# Designing a minibinder for the bacterial UPF0234 protein OP10G_0493

Target sequence: MAVTEFSFDIVSRADKMEVKNAIGQAEKELANRYDLKGTKCEIVHDKDDVSLIADDEFRMQQLQDIVFSKLIKRGIDARSIEWGKIEPGAGISVKCKLNLKQGIEQDKAKALTKQIRDNKALKVQSQIQGEEVRVSSKSKDDLQKAMAFVKGLDLDFPVDFVNFR

Starting binder sequence: GVTIEDVRRMNSSQLFDVLAEQHRRVEDNPNISRAELRRMQVVFREAFEILQRRYEEARRGGNRSRERFYRMLLRLVIYILEIVARRLAQ

Here is the predicted structure of the unmutated complex.
Amino acid sequence: MAVTEFSFDIVSRADKMEVKNAIGQAEKELANRYDLKGTKCEIVHDKDDVSLIADDEFRMQQLQDIVFSKLIKRGIDARSIEWGKIEPGAGISVKCKLNLKQGIEQDKAKALTKQIRDNKALKVQSQIQGEEVRVSSKSKDDLQKAMAFVKGLDLDFPVDFVNFR
Amino acid sequence: GVTIEDVRRMNSSQLFDVLAEQHRRVEDNPNISRAELRRMQVVFREAFEILQRRYEEARRGGNRSRERFYRMLLRLVIYILEIVARRLAQ
């Protein structure tokens, strides 16, 4: 009763609805680009699967830049965006998948919890829970310091802080 | 606004947030003054040089995730600079 434990979860996620919106905006820009008229450039969106088709690697890079820019504009973090291999497509063309990373991979979660644990000043506990990391403490001040510490880390994946209790 | 000194102090997450916001601002806001567009050019040319150095450091250090991330940010900076240049040519 005198001691209450507070916590939050560290998550890494890309909003699927914002991705869908970004793809729609990319399709509109592609349709309006005079320099791409007559090319094989196409965005294929089948449910949650997004693929790009282009004439060659040069055009593919241009198409990737259009899609990437709209994803960024809709708030999708670049660290969540991964382009698949450029592979031969139908006829004389190339294709490429858009891979959006969700959740924190186990090796990255282990590294993150180790960084939190190694900072003795934080006085918090952290625990891997599936694809998330829970941080807890008896002190709200120590949780705030831990959050600031994690925000200051130069991670290669994006994080959000949710489920404050 | 964002300054050269601001960009120099930023980590990857902060840089991404600023670049994403500036991209949105340039694309969605036709009323940005020519003076402001020129200031953006100066700042983002510096951002390009900073990101180029960080990209090379990540590549030399074997950090593939950071290398990929900084390469993508470099492409975004180039994209923003191209938009700014087109606006200034009008």

All structures and binding effects described here are computed predictions, and none has been measured.

## The charged rim and the hydrophobic patch

Step 1. The binder's R66 forms a salt bridge with the target's D154, lies against it and hydrogen-bonds to its backbone. What does R66K do?

Result: Predicted binding is essentially unchanged, so the starting design remains the running best. Lysine keeps only the salt bridge, which suggests that charge is what counts here.

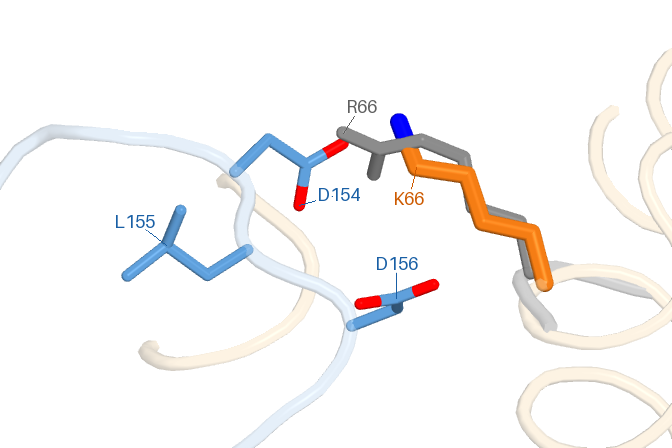
R66K near the target's D154, L155 and D156, with the old side chain in gray, the new one in orange and target residues in blue. Here and below, any dashes link polar atoms that lie close in one sampled model; a bond that most other predictions lack is treated as absent in the text.

Step 2. The binder's E27 pairs with the target's K70 and K73, close to its E29, while binder L76 rests on target F68. How does E27A/L76I fare?

Result: The pair ranks worse and is dropped. I76 reaches target F68 and I72, but A27 holds no lasting contact. The missing salt bridges are a plausible cause, though this step cannot separate the edits.

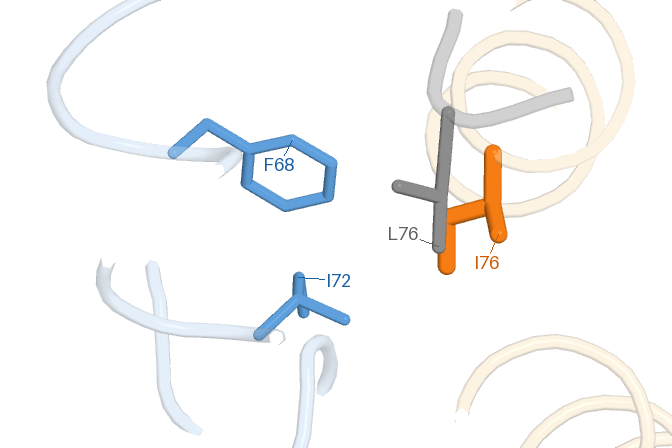
L76I beside the target's F68 and I72.

## Along the binder's second helix

Step 3. The binder's F16 lies against the target's I72, D77 and A78. What happens when F16N replaces the ring with a small amide?

Result: The edit is predicted to boost binding greatly and gives a new running best. N16 hydrogen-bonds to target D77 and the backbone of A78, and binder N11 gains a bond to the backbone of target K151. These polar groups probably prefer a hydrogen-bonding partner to a nonpolar cover.

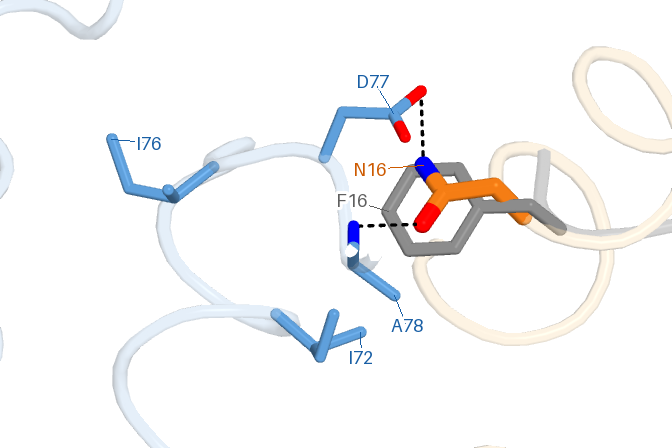
F16N among the target's I72, I76, D77 and A78.

Step 4. The binder's A20 now sits against the target's I72. What is the effect of A20T?

Result: The calculation disfavors it, and alanine stays. Threonine touches the same residue, so it may be adding bulk and an unpartnered hydroxyl for no return.

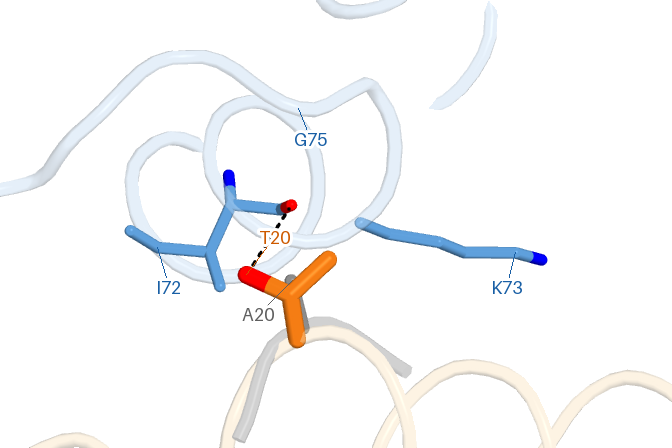
A20T near the target's I72, K73 and G75.

Step 5. The binder's E27 is attracted to target K70 and K73 but shares the charge of nearby target E29. What does reversing it with E27K do?

Result: It is predicted to impair binding severely and is discarded. K27 pairs with target E29 but faces the positive K70, and binder A20, H23 and R24 lose contacts with target I72 and K73. The target's lysines appear to matter more than its glutamate.

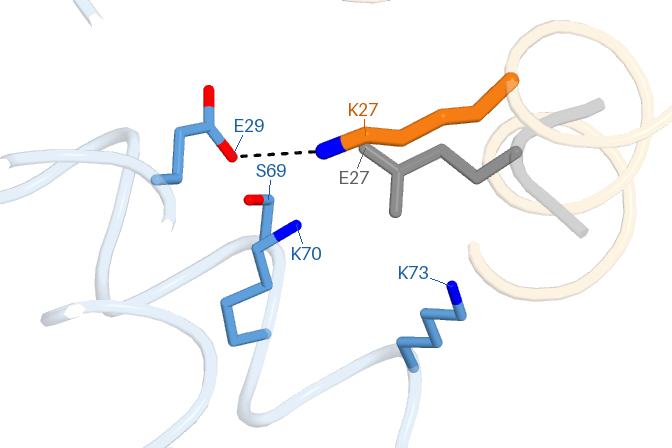
E27K with the target's E29, S69, K70 and K73.

Step 6. Binder N16 bonds to target D77 and A78, while binder Y79 bonds to target E29 and leans on S69. How does N16L/Y79W compare?

Result: This design is expected to be a much weaker binder and is set aside. It cannot be placed reliably on the target, so there are no contacts to interpret. Losing the amide, adding a bulky ring or both could be responsible.

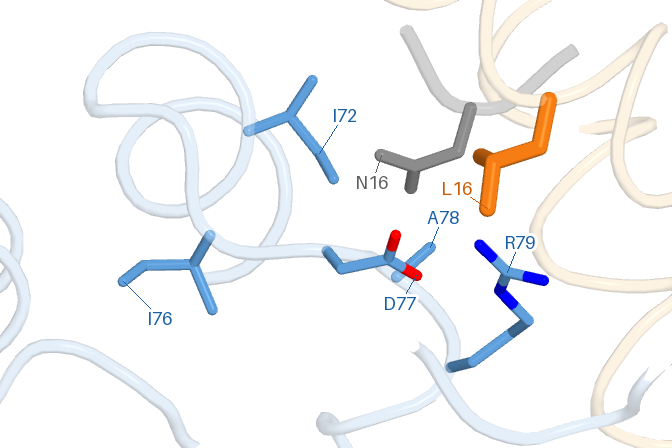
N16L with the target's I72, D77, A78 and R79.

Step 7. The methyl group of binder A20 meets target I72. What if A20G removes it?

Result: The design ranks about the same, and A20 is retained. Glycine only grazes target I72 and K73, while binder N16 trades its bond to target D77 for one to the backbone of target I76. Position 20 seems to need smallness more than contact.

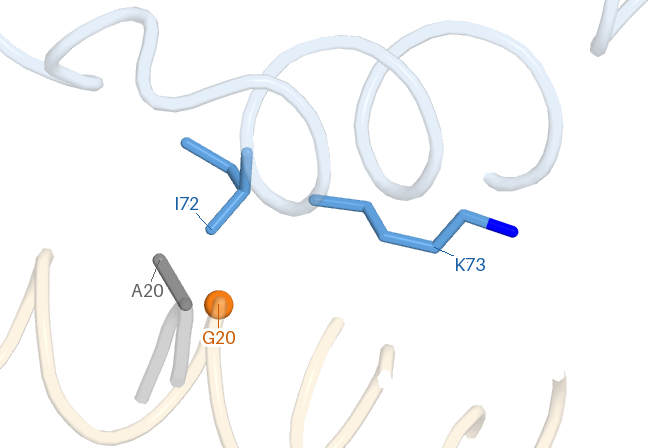
A20G opposite the target's I72 and K73.

## Around the target's R79

Step 8. Binder S13 just brushes target R79, and binder F69 lies on target A78 and R79. What comes of S13Q/F69V?

Result: The pair is predicted to improve binding, and both edits join the running best. Q13 lies along target R79 and hydrogen-bonds to it, while V69 touches target R79 and D156. Binder H23 and E27 also gain bonds to target S69. A closer fit around the arginine may explain the gain, but this step credits neither edit alone.

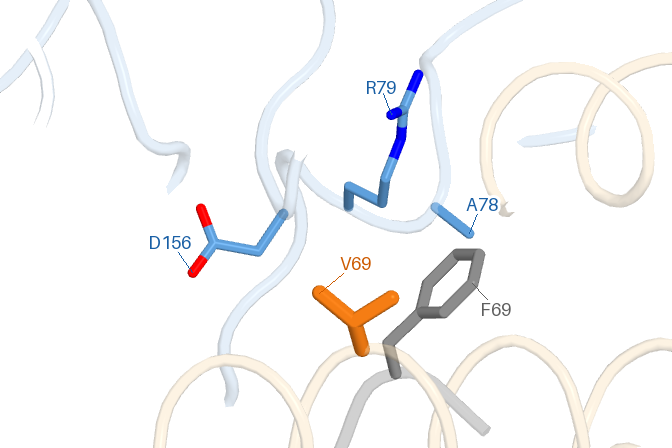
F69V beside the target's A78, R79 and D156.

Step 9. The binder's R68 hydrogen-bonds to the target backbone at R79 and I81 and touches the target's E82 and like-charged K101. How does the uncharged R68M perform?

Result: It is predicted to diminish binding, so arginine stays. Methionine merely skims target E82. The backbone bonds were probably worth more than any relief from repulsion.

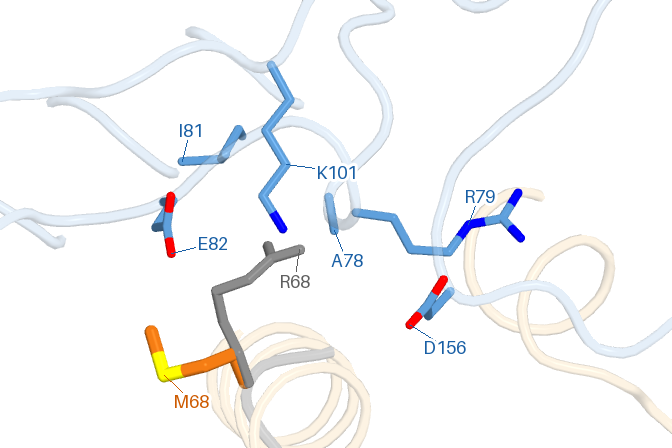
R68M with the target's R79, I81, E82 and K101.

Step 10. Binder Q13 both touches and hydrogen-bonds to target R79. What does Q13L change?

Result: The calculation strongly disfavors it, and Q13 remains. Leucine contacts target R79 and K151 without the hydrogen bond, and binder H23 and E27 lose their bonds to target S69. A bulky nonpolar group may be costly between these charged residues.

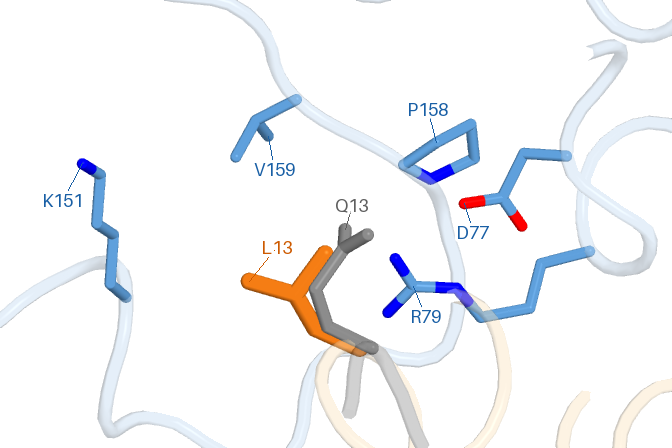
Q13L near the target's D77, R79 and K151.

Step 11. Binder V69 touches target R79 and D156, and binder L76 covers target F68 and I72. Where does V69F/L76I land?

Result: It ranks about level with the running best, which stands. F69 returns to target A78 and R79, I76 keeps leucine's partners, and binder S65 loses a bond to target K108. The edits could each be neutral, or they could cancel.

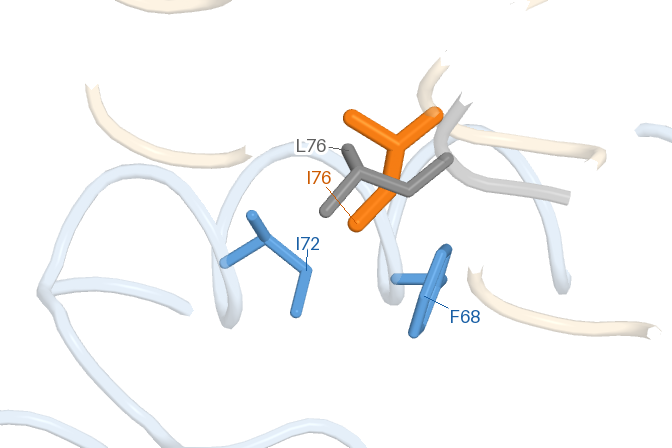
L76I against the target's F68 and I72.

## Polar contacts on both helices

Step 12. The binder's H23 rests on the target's S69 and hydrogen-bonds to it. What follows from H23N?

Result: The variant is expected to be a weaker binder and is not kept. N23 bonds to the side chain and backbone of target S69 but no longer nestles against it, and binder S65, R68 and V69 lose contacts farther away. A ring may suit this spot better than extra hydrogen bonding.

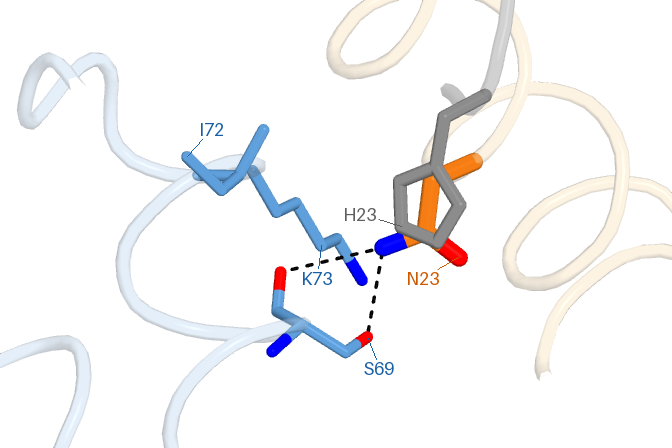
H23N near the target's S69, I72 and K73.

Step 13. Binder N16 bonds to target D77 and the backbone of A78. N16D keeps the shape and adds a charge, so how does it rank?

Result: It ranks far worse, leaving asparagine in place. The backbone bond survives, but the bond to target D77 gives way to neighboring negative charges, whose repulsion likely explains the drop.

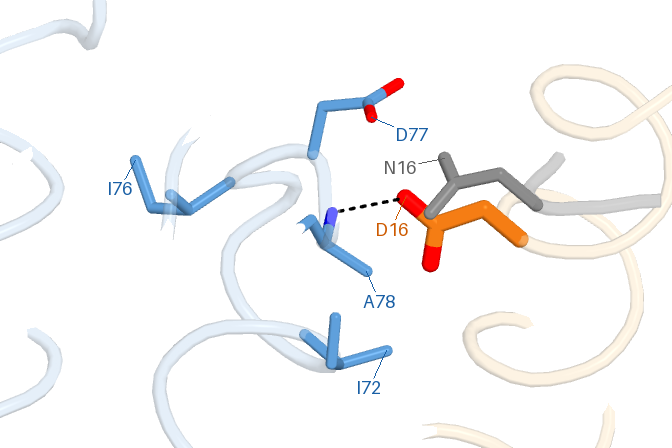
N16D among the target's I72, I76, D77 and A78.

Step 14. Binder S65 hydrogen-bonds to target K108 and D156, while binder Y79 now hardly reaches target S69. What does S65K/Y79N bring?

Result: The pair is predicted to diminish binding sharply and is abandoned. K65 forms a salt bridge with target D107 and touches D156, but serine's bonds are gone. N79 makes only glancing contact with target F68 and S69. The cost could lie in the lost bonds, the lost ring or both.

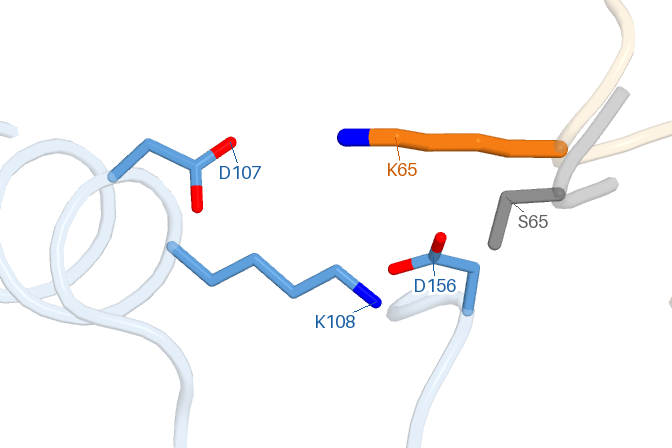
S65K with the target's D107, K108 and D156.

## The target's F68 and I72 patch and its surroundings

Step 15. Binder L76 sits on target F68 and I72. What does L76I do by itself?

Result: The calculation favors it, and it enters the running best. Its partners are unchanged, so the contacts offer little explanation, although binder E27 regains its salt bridge with target K73. Isoleucine's branching may simply fit better. In hindsight, V69F probably offset this gain in step 11, and E27A was the likelier liability in step 2.

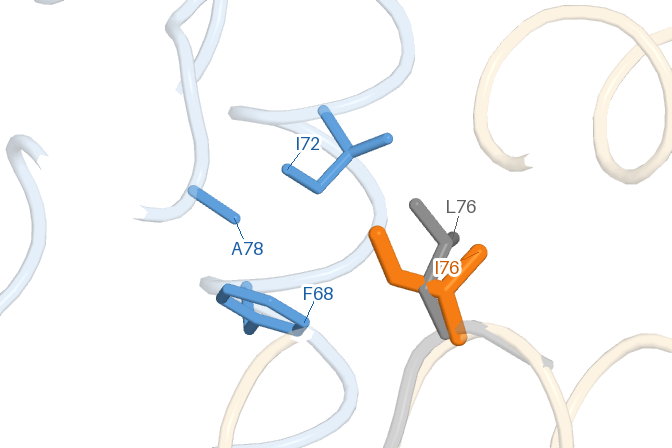
L76I with the target's F68, I72 and A78.

Step 16. Binder Q13 bonds to target R79, and binder H23 now only brushes target S69. What is the outcome of Q13A/H23Y?

Result: This design is expected to be a stronger binder and becomes the running best. Y23 settles on target S69, binder R24 bonds to the backbone of target I72, and A13 scarcely meets target R79. The larger ring may seat the helix better, but neither edit is tested alone. Glutamine's bond looks dispensable here, suggesting that step 10 suffered from leucine itself.

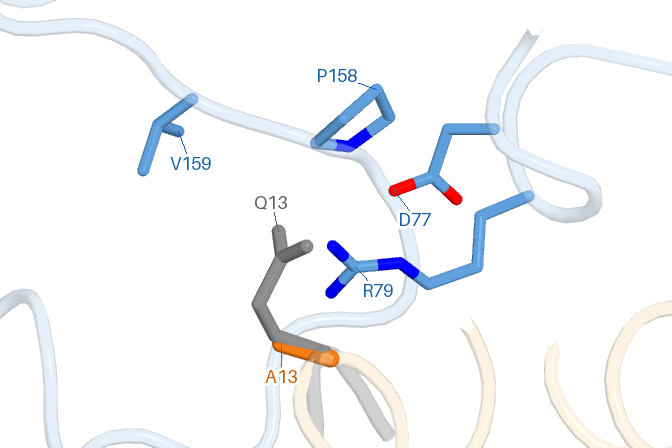
Q13A near the target's D77, R79, P158 and V159.

Step 17. Binder I76, within the fourth helix, spans target F68 and I72. How does I76P fare?

Result: It is predicted to impair binding, so isoleucine stays. Proline keeps target F68 but loses I72. Lacking a backbone NH, it may also disturb the helix.

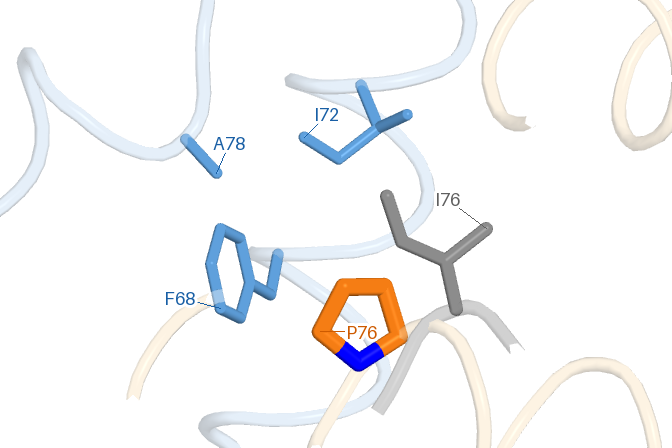
I76P beside the target's F68, I72 and A78.

Step 18. Binder R68 bonds to the target backbone at R79 and I81, while binder R75 pairs with target D65 and lies on F68. What happens with R68Y/R75Q?

Result: The pair ranks worse and is not adopted. Y68 bonds to the target backbone at I81 and W83 and touches I81 and E82. Q75 keeps target F68 but loses the salt bridge. The new contacts apparently fail to replace what the arginines supplied, though each edit's share is unknown.

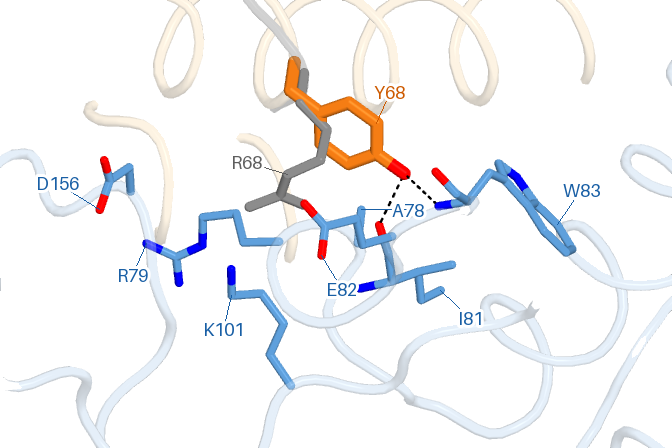
R68Y with the target's R79, I81, E82 and W83.

## The whole interface

The best design overall comes from step 16 and carries S13A/F16N/H23Y/F69V/L76I. It is expected to be a far stronger binder than the starting design, and its interface is modelled with confidence.

Final binder sequence: GVTIEDVRRMNSAQLNDVLAEQYRRVEDNPNISRAELRRMQVVFREAFEILQRRYEEARRGGNRSRERVYRMLLRIVIYILEIVARRLAQ

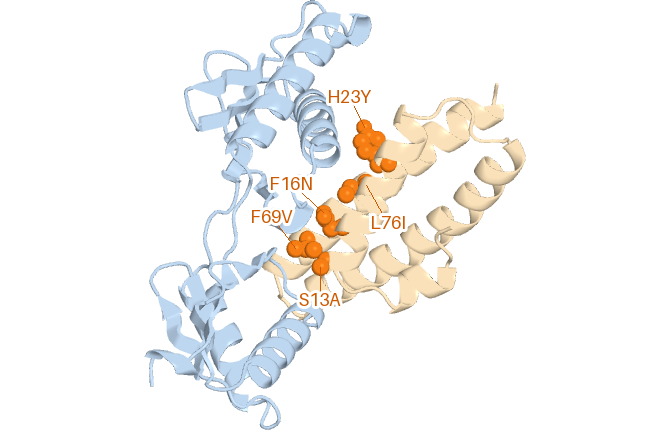
The final complex, with the target in pale blue, the binder in pale orange and side chains that differ from the start as orange spheres.

On the binder's second helix, the predictions most clearly favor asparagine at 16, a neutral amide that bonds to target D77 and the backbone of A78. They also favor an acid at 27 facing target K73 and a small residue at 20. Tyrosine at 23, against target S69, is favored together with alanine at 13.

On the fourth helix, they favor isoleucine at 76 over target F68 and I72, arginine at 68 for the target's exposed backbone, and probably valine at 69. Arginine and lysine serve about equally at 66, opposite target D154. Binder S65, R75 and Y79 seem worth keeping, though they were changed only in pairs. Binder N11, S12, R24, D28 and M72 also hold the modelled interface but were never varied.

The calculation disfavors an acid or a large nonpolar group at binder position 16, leucine at 13, threonine at 20, asparagine at 23, lysine at 27, methionine at 68 and proline at 76. Broadly, it favors well-fitted nonpolar side chains on the target's F68 and I72 patch, surrounded by hydrogen bonds and complementary charges.